# Substitutions in a minibinder against a heavy-metal-associated domain

The target is a heavy-metal-associated domain-containing protein from Massilia.

Target sequence: MIAKVDFEVIGEEKMHCGGCETRVRFSLGRMPGVQEVVASAKTQRIAVVITPELVTAEQILATLKIAGFEARILS

Starting binder sequence: NRLIRVFRRIIRLARRIHPKDPFYERMMRLLIEDVQRVKAGEAAKMQRNAVDVVERLIREAREASREAGRELREALRELRREMREFRRELRRRQ

Computed backbone of the complex, before any changes:
Amino acid sequence: MIAKVDFEVIGEEKMHCGGCETRVRFSLGRMPGVQEVVASAKTQRIAVVITPELVTAEQILATLKIAGFEARILS
Amino acid sequence: NRLIRVFRRIIRLARRIHPKDPFYERMMRLLIEDVQRVKAGEAAKMQRNAVDVVERLIREAREASREAGRELREALRELRREMREFRRELRRRQ
């Protein structure tokens, strides 16, 4: 089963360039159950395709925080 | 392991491009750890992650060092070759 979850970066530290986008893609991309990651500094949005049996949106939020970004789940 | 040697070469180049920012170096070190644990079903994702990092480094090298950029492009070709062989071996073992 595949699901898509969207996030918005909300903290003081924003994605400013391609390097920040790469950090996000790499950090999430290593997680079991994360299939695809799209990160945009233009919109401050992160879209993640997941296997929901393996990973939750809350685990993604925790990983983003470790990578230096606070985010919220969009619905 | 030939793939780990490629990753170590990329770490040295990342240090040349970003001597005060260890983030790319840290990403490559995590990939070295992943090589030790990865199963065949996850190896394609590991390859995509590694290529993504190196392609970003190549872009950043254009501003820092043309020589480092050339060496990174050579390393990327080697990475793709060694990943193909690594994935083949991984399937054989599993």
């Amino acid at each position: 089963m595949i699901a898509k979850v969207d996030f918005e970066v909300i903290g003081e530290e924003k994605m400013h360039c391609g390097g920040c986008e790469t950090r996000v893609r790499f950090s999430l991309g290593r997680m079991p159950g994360v299939q695809e990651v799209v990160a945009s500094a233009k919109t401050q949005r992160i879209a993640v395709v997941i296997t929901p049996e393996l990973v939750t949106a809350e685990q993604i939020l925790a990983t983003l925080k470790i990578a230096g970004f606070e985010a919220r789940i969009l619905s | 392991n030939r793939l780990i040697r490629v990753f170590r070469r990329i770490i040295r180049l990342a240090r040349r491009i970003h001597p005060k920012d260890p983030f790319y170096e840290r990403m490559m070190r995590l990939l070295i750890e992943d090589v030790q644990r990865v199963k065949a079903g996850e190896a394609a994702k590991m390859q995509r992650n590694a290529v993504d990092v190196v392609e970003r480094l190549i872009r950043e090298a254009r501003e820092a060092s043309r020589e480092a950029g050339r060496e990174l492009r050579e390393a990327l070709r080697e990475l793709r070759r060694e990943m193909r062989e690594f994935r083949r071996e991984l399937r054989r073992r599993q």

Nothing here was measured experimentally; all structures and binding effects are computational predictions.

## Helices 2 and 3 around the target's Phe26

The first variant is p.Asn49Ser/p.Arg56Trp/p.Glu60Asp. In binder helix 3, Asn49 rests on the target's Phe26 and hydrogen-bonds to its Gly29 backbone, Arg56 lies over target Gly18, Gly19 and Thr22, and Glu60 grazes that Gly19. Due to these substitutions, the predicted interaction is severely undermined. No reliable complex emerges, and the blame cannot be apportioned. The starting design remains the parent sequence, the best so far and the basis for the next variant.

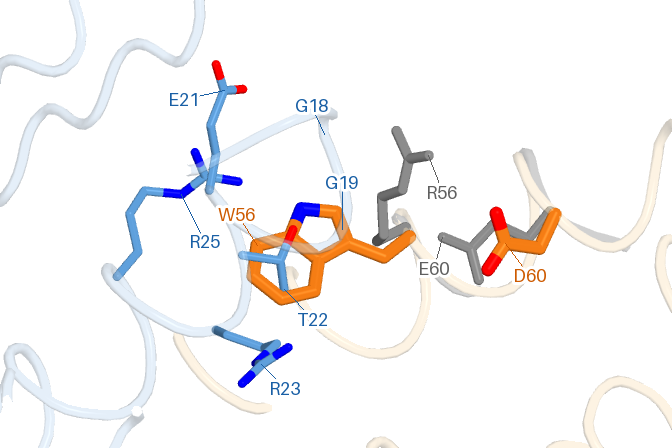
Substitutions p.Arg56Trp/p.Glu60Asp overlaid on the parent pose near target Gly18, Gly19 and Thr22, with old side chains gray, new ones orange and target residues blue. Throughout, dashed lines are the polar contacts of just the one model drawn; the text goes by what most predictions agree on, which may be fewer bonds.

Next, p.Leu31Met replaces a helix 2 leucine that sits against the target's Phe26. The binder is now predicted to bind much less readily, with no settled placement. Methionine is similarly hydrophobic but more flexible, and may support the ring less well in these surroundings.

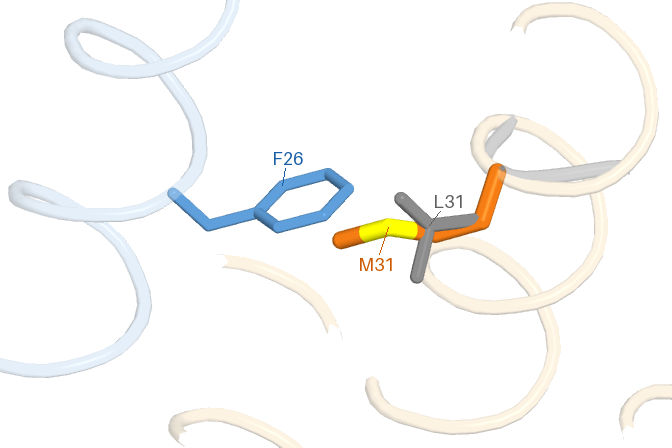
Substitution p.Leu31Met overlaid on the parent pose beside target Phe26.

In p.Leu31Ile/p.Asn49Gln/p.Glu60Tyr, two binder neighbors of target Phe26 change, along with the glutamate near target Gly19. Predicted binding deteriorates sharply, leaving the arrangement uncertain. A longer amide could miss the bond to target Gly29, but the effects are inseparable.

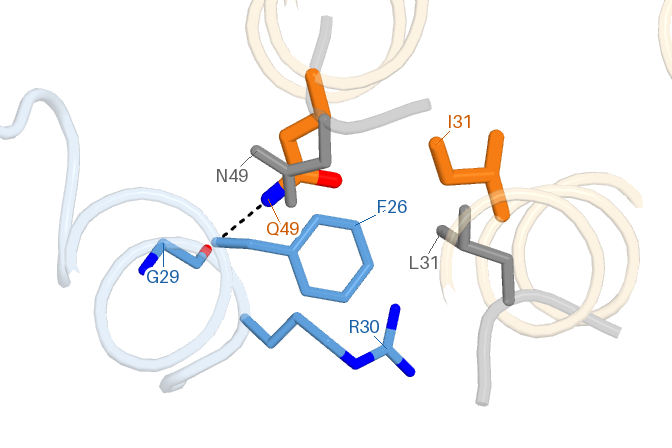
Substitutions p.Asn49Gln and p.Leu31Ile near target Phe26, Gly29 and Arg30.

The p.Val53Phe variant enlarges a helix 3 residue touching target Phe26. Its predicted grip is looser than before. The new ring still meets Phe26, but the binder shifts. Binder Asp21 gains a salt bridge to target Arg23, and binder Arg26 contacts target Ile66 and hydrogen-bonds to its backbone. Meanwhile, binder Leu30 leaves Phe26, binder Asn49 loses its backbone bond, and binder Asp52 loses its salt bridge to target Arg25. The ring is probably too bulky for the original fit.

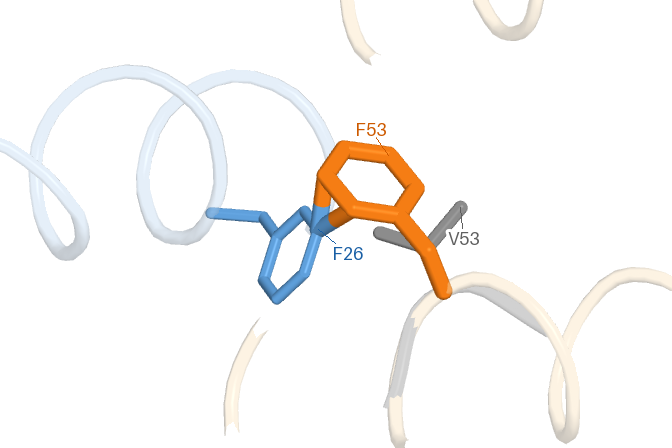
Substitution p.Val53Phe beside target Phe26, with the parent overlaid on the new pose.

With p.Leu31Ile alone, the leucine against target Phe26 becomes its isomer. Binding is predicted to go down. Isoleucine keeps the contact, so the contacts do not explain the decline; branching nearer the backbone may suit this helix less well.

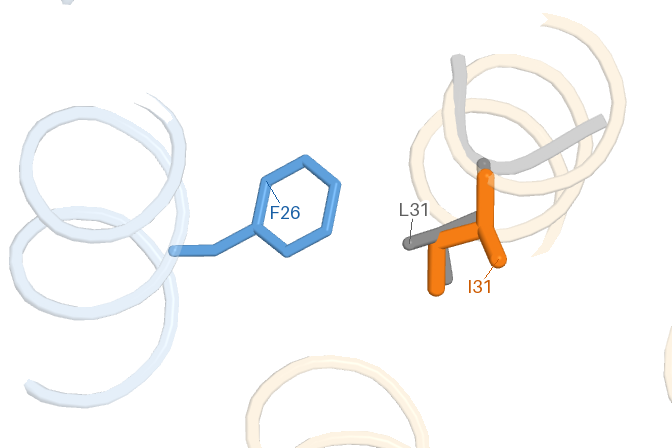
Substitution p.Leu31Ile beside target Phe26.

## Contacts with the target's Arg23, Arg25 and Arg30

The parent is still the starting design for p.Met27Ile/p.Leu30Pro/p.Asp34Ser. Binder Met27 and Leu30 both touch target Phe26, while Leu30 also meets target Arg30, the salt-bridge partner of binder Asp34. This combination strongly disfavors predicted binding and yields no dependable structure of the pair. Proline tends to break helices and serine has no charge to offer arginine, so either could contribute.

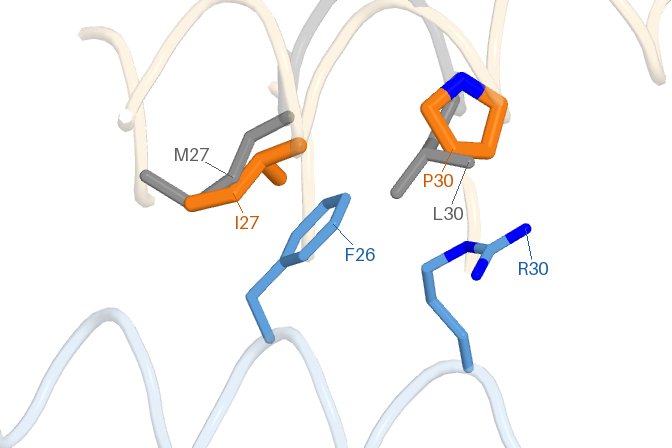
Substitutions p.Met27Ile/p.Leu30Pro overlaid on the parent pose near target Phe26 and Arg30.

Variant p.Met27Glu/p.Asp52Pro/p.Arg56His alters a contact with target Phe26, the salt bridge to target Arg25 and the residue covering target Thr22. The modelled interaction is greatly weakened, and the binder finds no clear position. Plausible costs include a charge in the hydrophobic patch and a proline within helix 3.

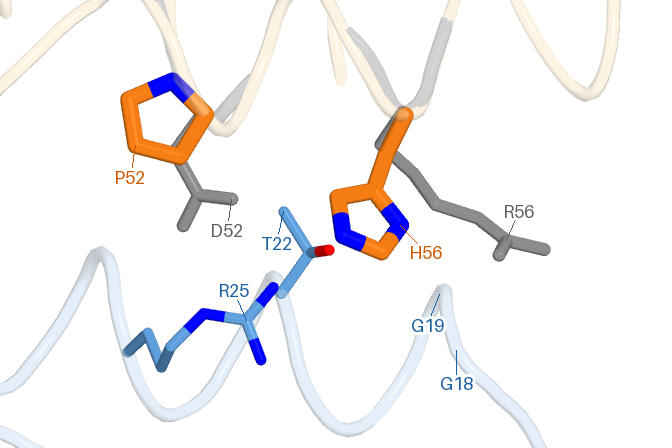
Substitutions p.Arg56His and p.Asp52Pro overlaid on the parent pose near target Thr22 and Arg25.

The single substitution p.Asn49Trp replaces the amide that touches target Phe26 and bonds to target Gly29. The binder is expected to engage far less readily, and its placement is unresolved. Tryptophan is likely too large to reproduce such a close approach to the target backbone.

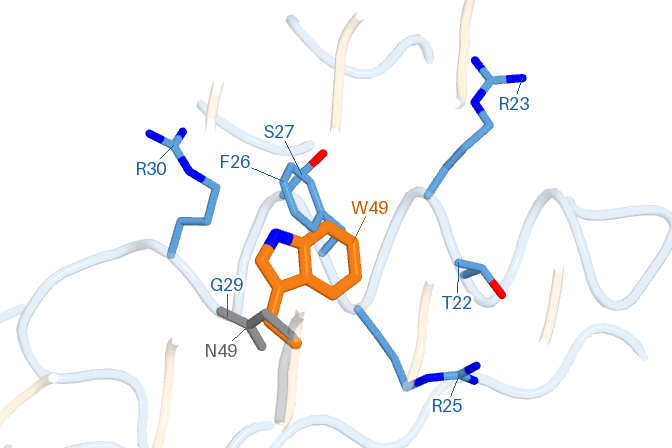
Substitution p.Asn49Trp overlaid on the parent pose near target Phe26, Gly29 and Arg30.

In p.Met27Trp/p.Asp52Glu/p.Arg56His, the binder residues facing target Phe26, Arg25 and Thr22 change again. Computed binding deteriorates greatly, without a trustworthy complex. Keeping an acid at position 52 and avoiding proline is not enough in this combination, though no single cause can be identified.

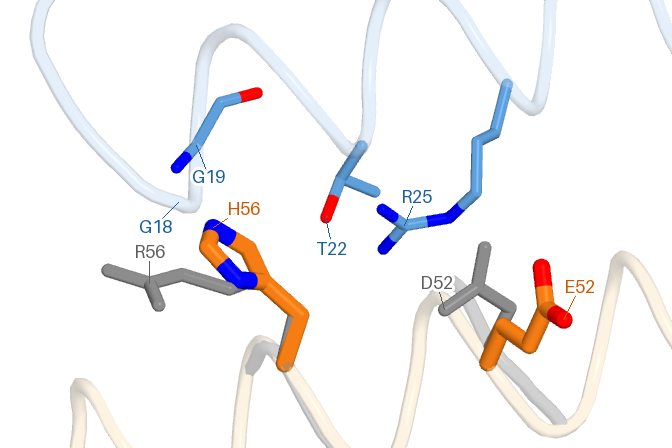
Substitutions p.Arg56His and p.Asp52Glu overlaid on the parent pose near target Thr22 and Arg25.

Variant p.Phe23Leu/p.Tyr24Phe/p.Asp34Glu spans helix 2, where Phe23 leans on target Arg23, Tyr24 brushes target Gly19 and Asp34 pairs with target Arg30. Its predicted grip is far looser, with no well-defined fit. The substitutions look conservative, but leucine lacks the flat aromatic face that can accommodate an arginine, which may be part of the cost.

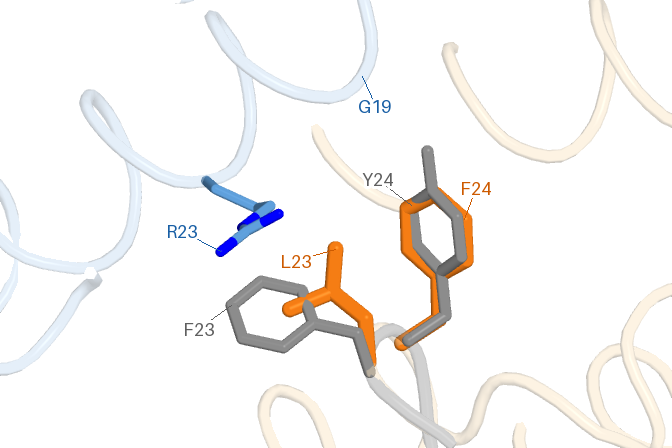
Substitutions p.Phe23Leu/p.Tyr24Phe overlaid on the parent pose near target Gly19 and Arg23.

With p.Leu30Phe/p.Asp52Trp/p.Arg56Lys, the binder changes opposite target Phe26 and Arg30, at the bridge to target Arg25, and over target Thr22. Binding is predicted to fall steeply, and no convincing arrangement remains. Crowding and the loss of an acidic partner are both possible reasons.

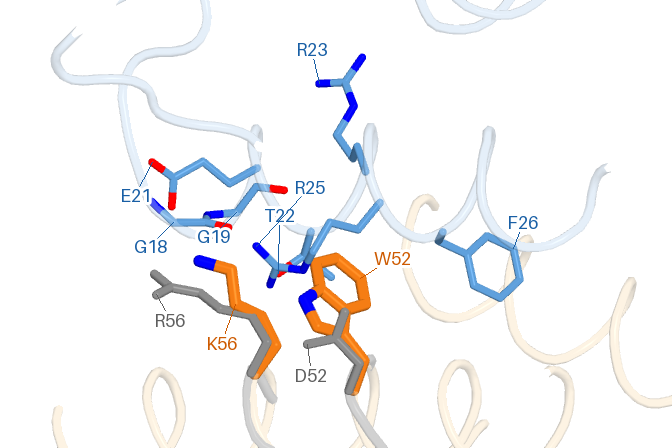
Substitutions p.Asp52Trp/p.Arg56Lys overlaid on the parent pose near target Thr22, Arg25 and Phe26.

## The edge near the target's Gly19 and Thr22

Still on the starting design, p.Glu60Lys reverses the charge of a residue that only skims target Gly19. This strongly disfavors predicted binding and leaves the complex ill-defined. So faint a contact explains little, but added positive charge may be unwelcome near an arginine-rich surface.

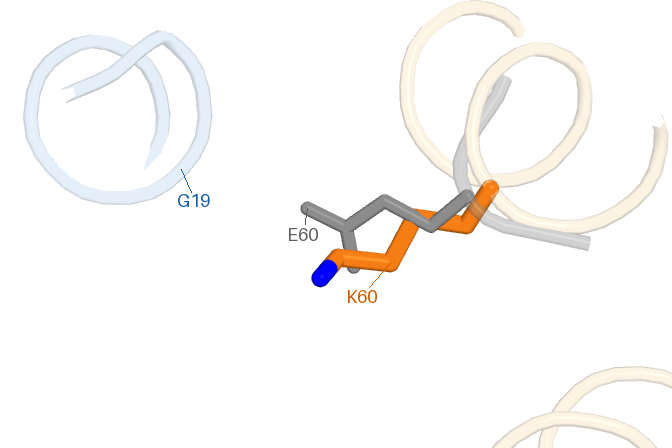
Substitution p.Glu60Lys near target Gly19.

Next, p.Arg56Gln replaces the arginine lying across target Gly18, Gly19 and Thr22. The predicted interaction is reinforced, and this variant becomes the parent sequence. Glutamine covers the same residues, plausibly with less repulsion from the target's arginines. The gain comes even though binder Arg59 now approaches the like-charged target Arg25. The earlier tryptophan, histidine and lysine at position 56 all came with other substitutions, so their individual effects are unknown.

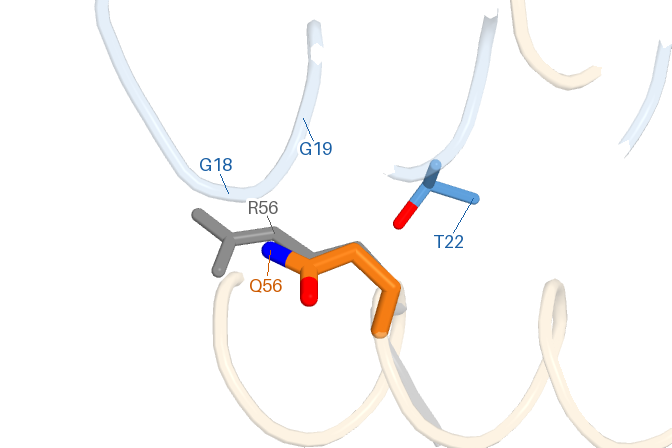
Substitution p.Arg56Gln beside target Gly18, Gly19 and Thr22.

## Helix 2 opposite the target's Arg23

On this new parent, p.Phe23Leu/p.Leu31Val/p.Asp34Asn alters the contacts with target Arg23, Phe26 and Arg30, respectively. The binder is predicted to bind much less readily and has no dependable orientation. Losing a ring, shortening a hydrophobic side chain and neutralizing an acid could each matter.

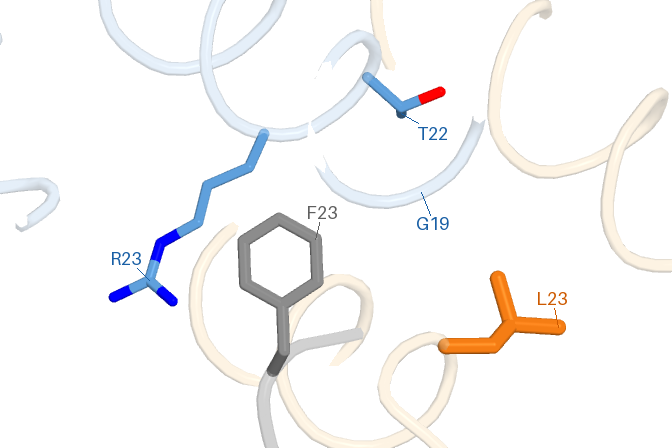
Substitution p.Phe23Leu overlaid on the parent pose near target Gly19, Thr22 and Arg23.

Variant p.Phe23Trp/p.Tyr24Trp/p.Leu31Met changes the ring on target Arg23, the ring just reaching target Gly19 and the leucine on target Phe26. Predicted binding improves greatly, making this the parent sequence. Binder Trp23 spans target Arg23 and Ala67, Trp24 settles against target Gly19 and Thr22, and Met31 keeps the Phe26 contact. Binder Met27 also reaches target Arg23, and binder Val53 reaches target Thr22, while binder Asn49 leaves Phe26 and binder Gln56 leaves Gly19.

The broader rings probably cover this surface more completely, but no substitution can be credited individually. Recall that p.Leu31Met alone was strongly unfavorable in the starting design: its effect may depend on its neighbors, or the other substitutions may outweigh it.

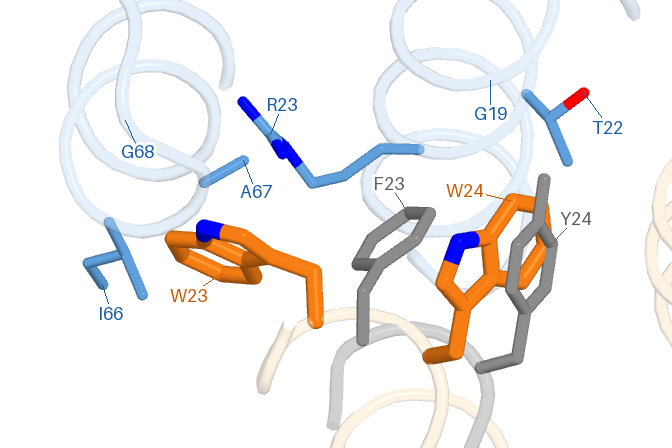
Substitutions p.Phe23Trp/p.Tyr24Trp near target Gly19, Thr22, Arg23 and Ala67.

In p.Trp23Tyr/p.Asn49Thr/p.Glu60Leu, the ring on target Arg23 and Ala67 changes, as do the residues now hydrogen-bonding to the backbones of target Gly29 and Gly19. The predicted grip is far looser than before, so the parent is kept. Binder Tyr23 retains its neighbors and adds hydrogen bonds to target Ser27 and the Arg23 backbone. However, binder Thr49 rests on target Arg30 instead of bonding to Gly29, and binder Leu60 makes no lasting contact. Binder Trp24, Met27 and Val53 also lose touch with target Gly19, Arg23 and Thr22, respectively. The new bonds apparently cannot offset these losses.

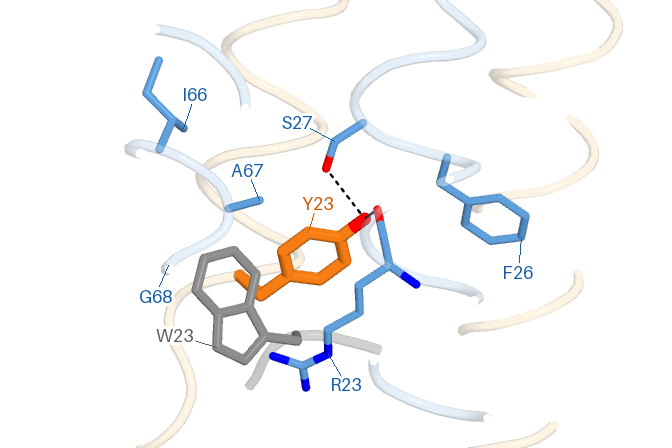
Substitution p.Trp23Tyr near target Arg23, Ser27 and Ala67.

## The whole interface

The best design carries p.Phe23Trp/p.Tyr24Trp/p.Leu31Met/p.Arg56Gln. It is predicted to bind far better than the starting design, with a confidently modelled interface.

Final binder sequence: NRLIRVFRRIIRLARRIHPKDPWWERMMRLMIEDVQRVKAGEAAKMQRNAVDVVEQLIREAREASREAGRELREALRELRREMREFRRELRRRQ

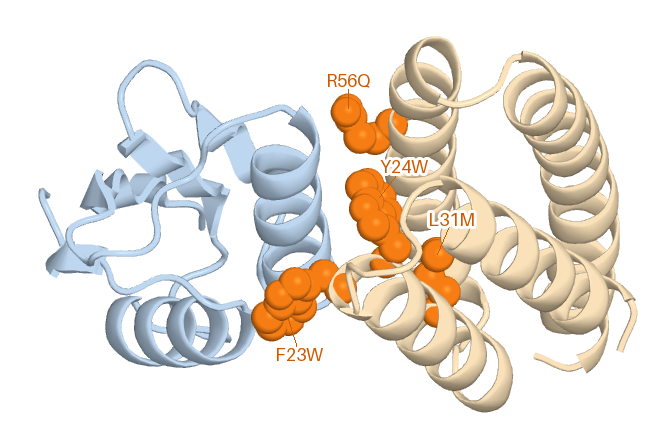
The final complex, with the target pale blue, the binder pale orange and side chains that differ from the start as orange spheres.

The predictions favor surrounding the target's Phe26 with moderately sized hydrophobic side chains, here binder Met27, Leu30, Met31 and Val53. Beside this patch, they favor broad aromatic rings, with binder Trp23 on target Arg23 and Ala67 and binder Trp24 on target Gly19 and Thr22, although that pair was tested only together with Met31.

Around the rim, the favored design keeps binder Asp34 and Asp52 opposite target Arg30 and Arg25, and neutral Gln56 over target Gly18 and Thr22. Binder Asn49 and Glu60 hydrogen-bond to the backbone at target Gly29 and Gly19. Binder Lys45, never varied, bonds to the backbone of target Gly29, Met31 and Val34.

The predictions argue most directly against bulky rings at binder positions 49 and 53, isoleucine at 31, and positive charge at 56 or 60. Helical prolines and removal of the salt-bridging aspartates also look best avoided, though that evidence comes only from combined substitutions.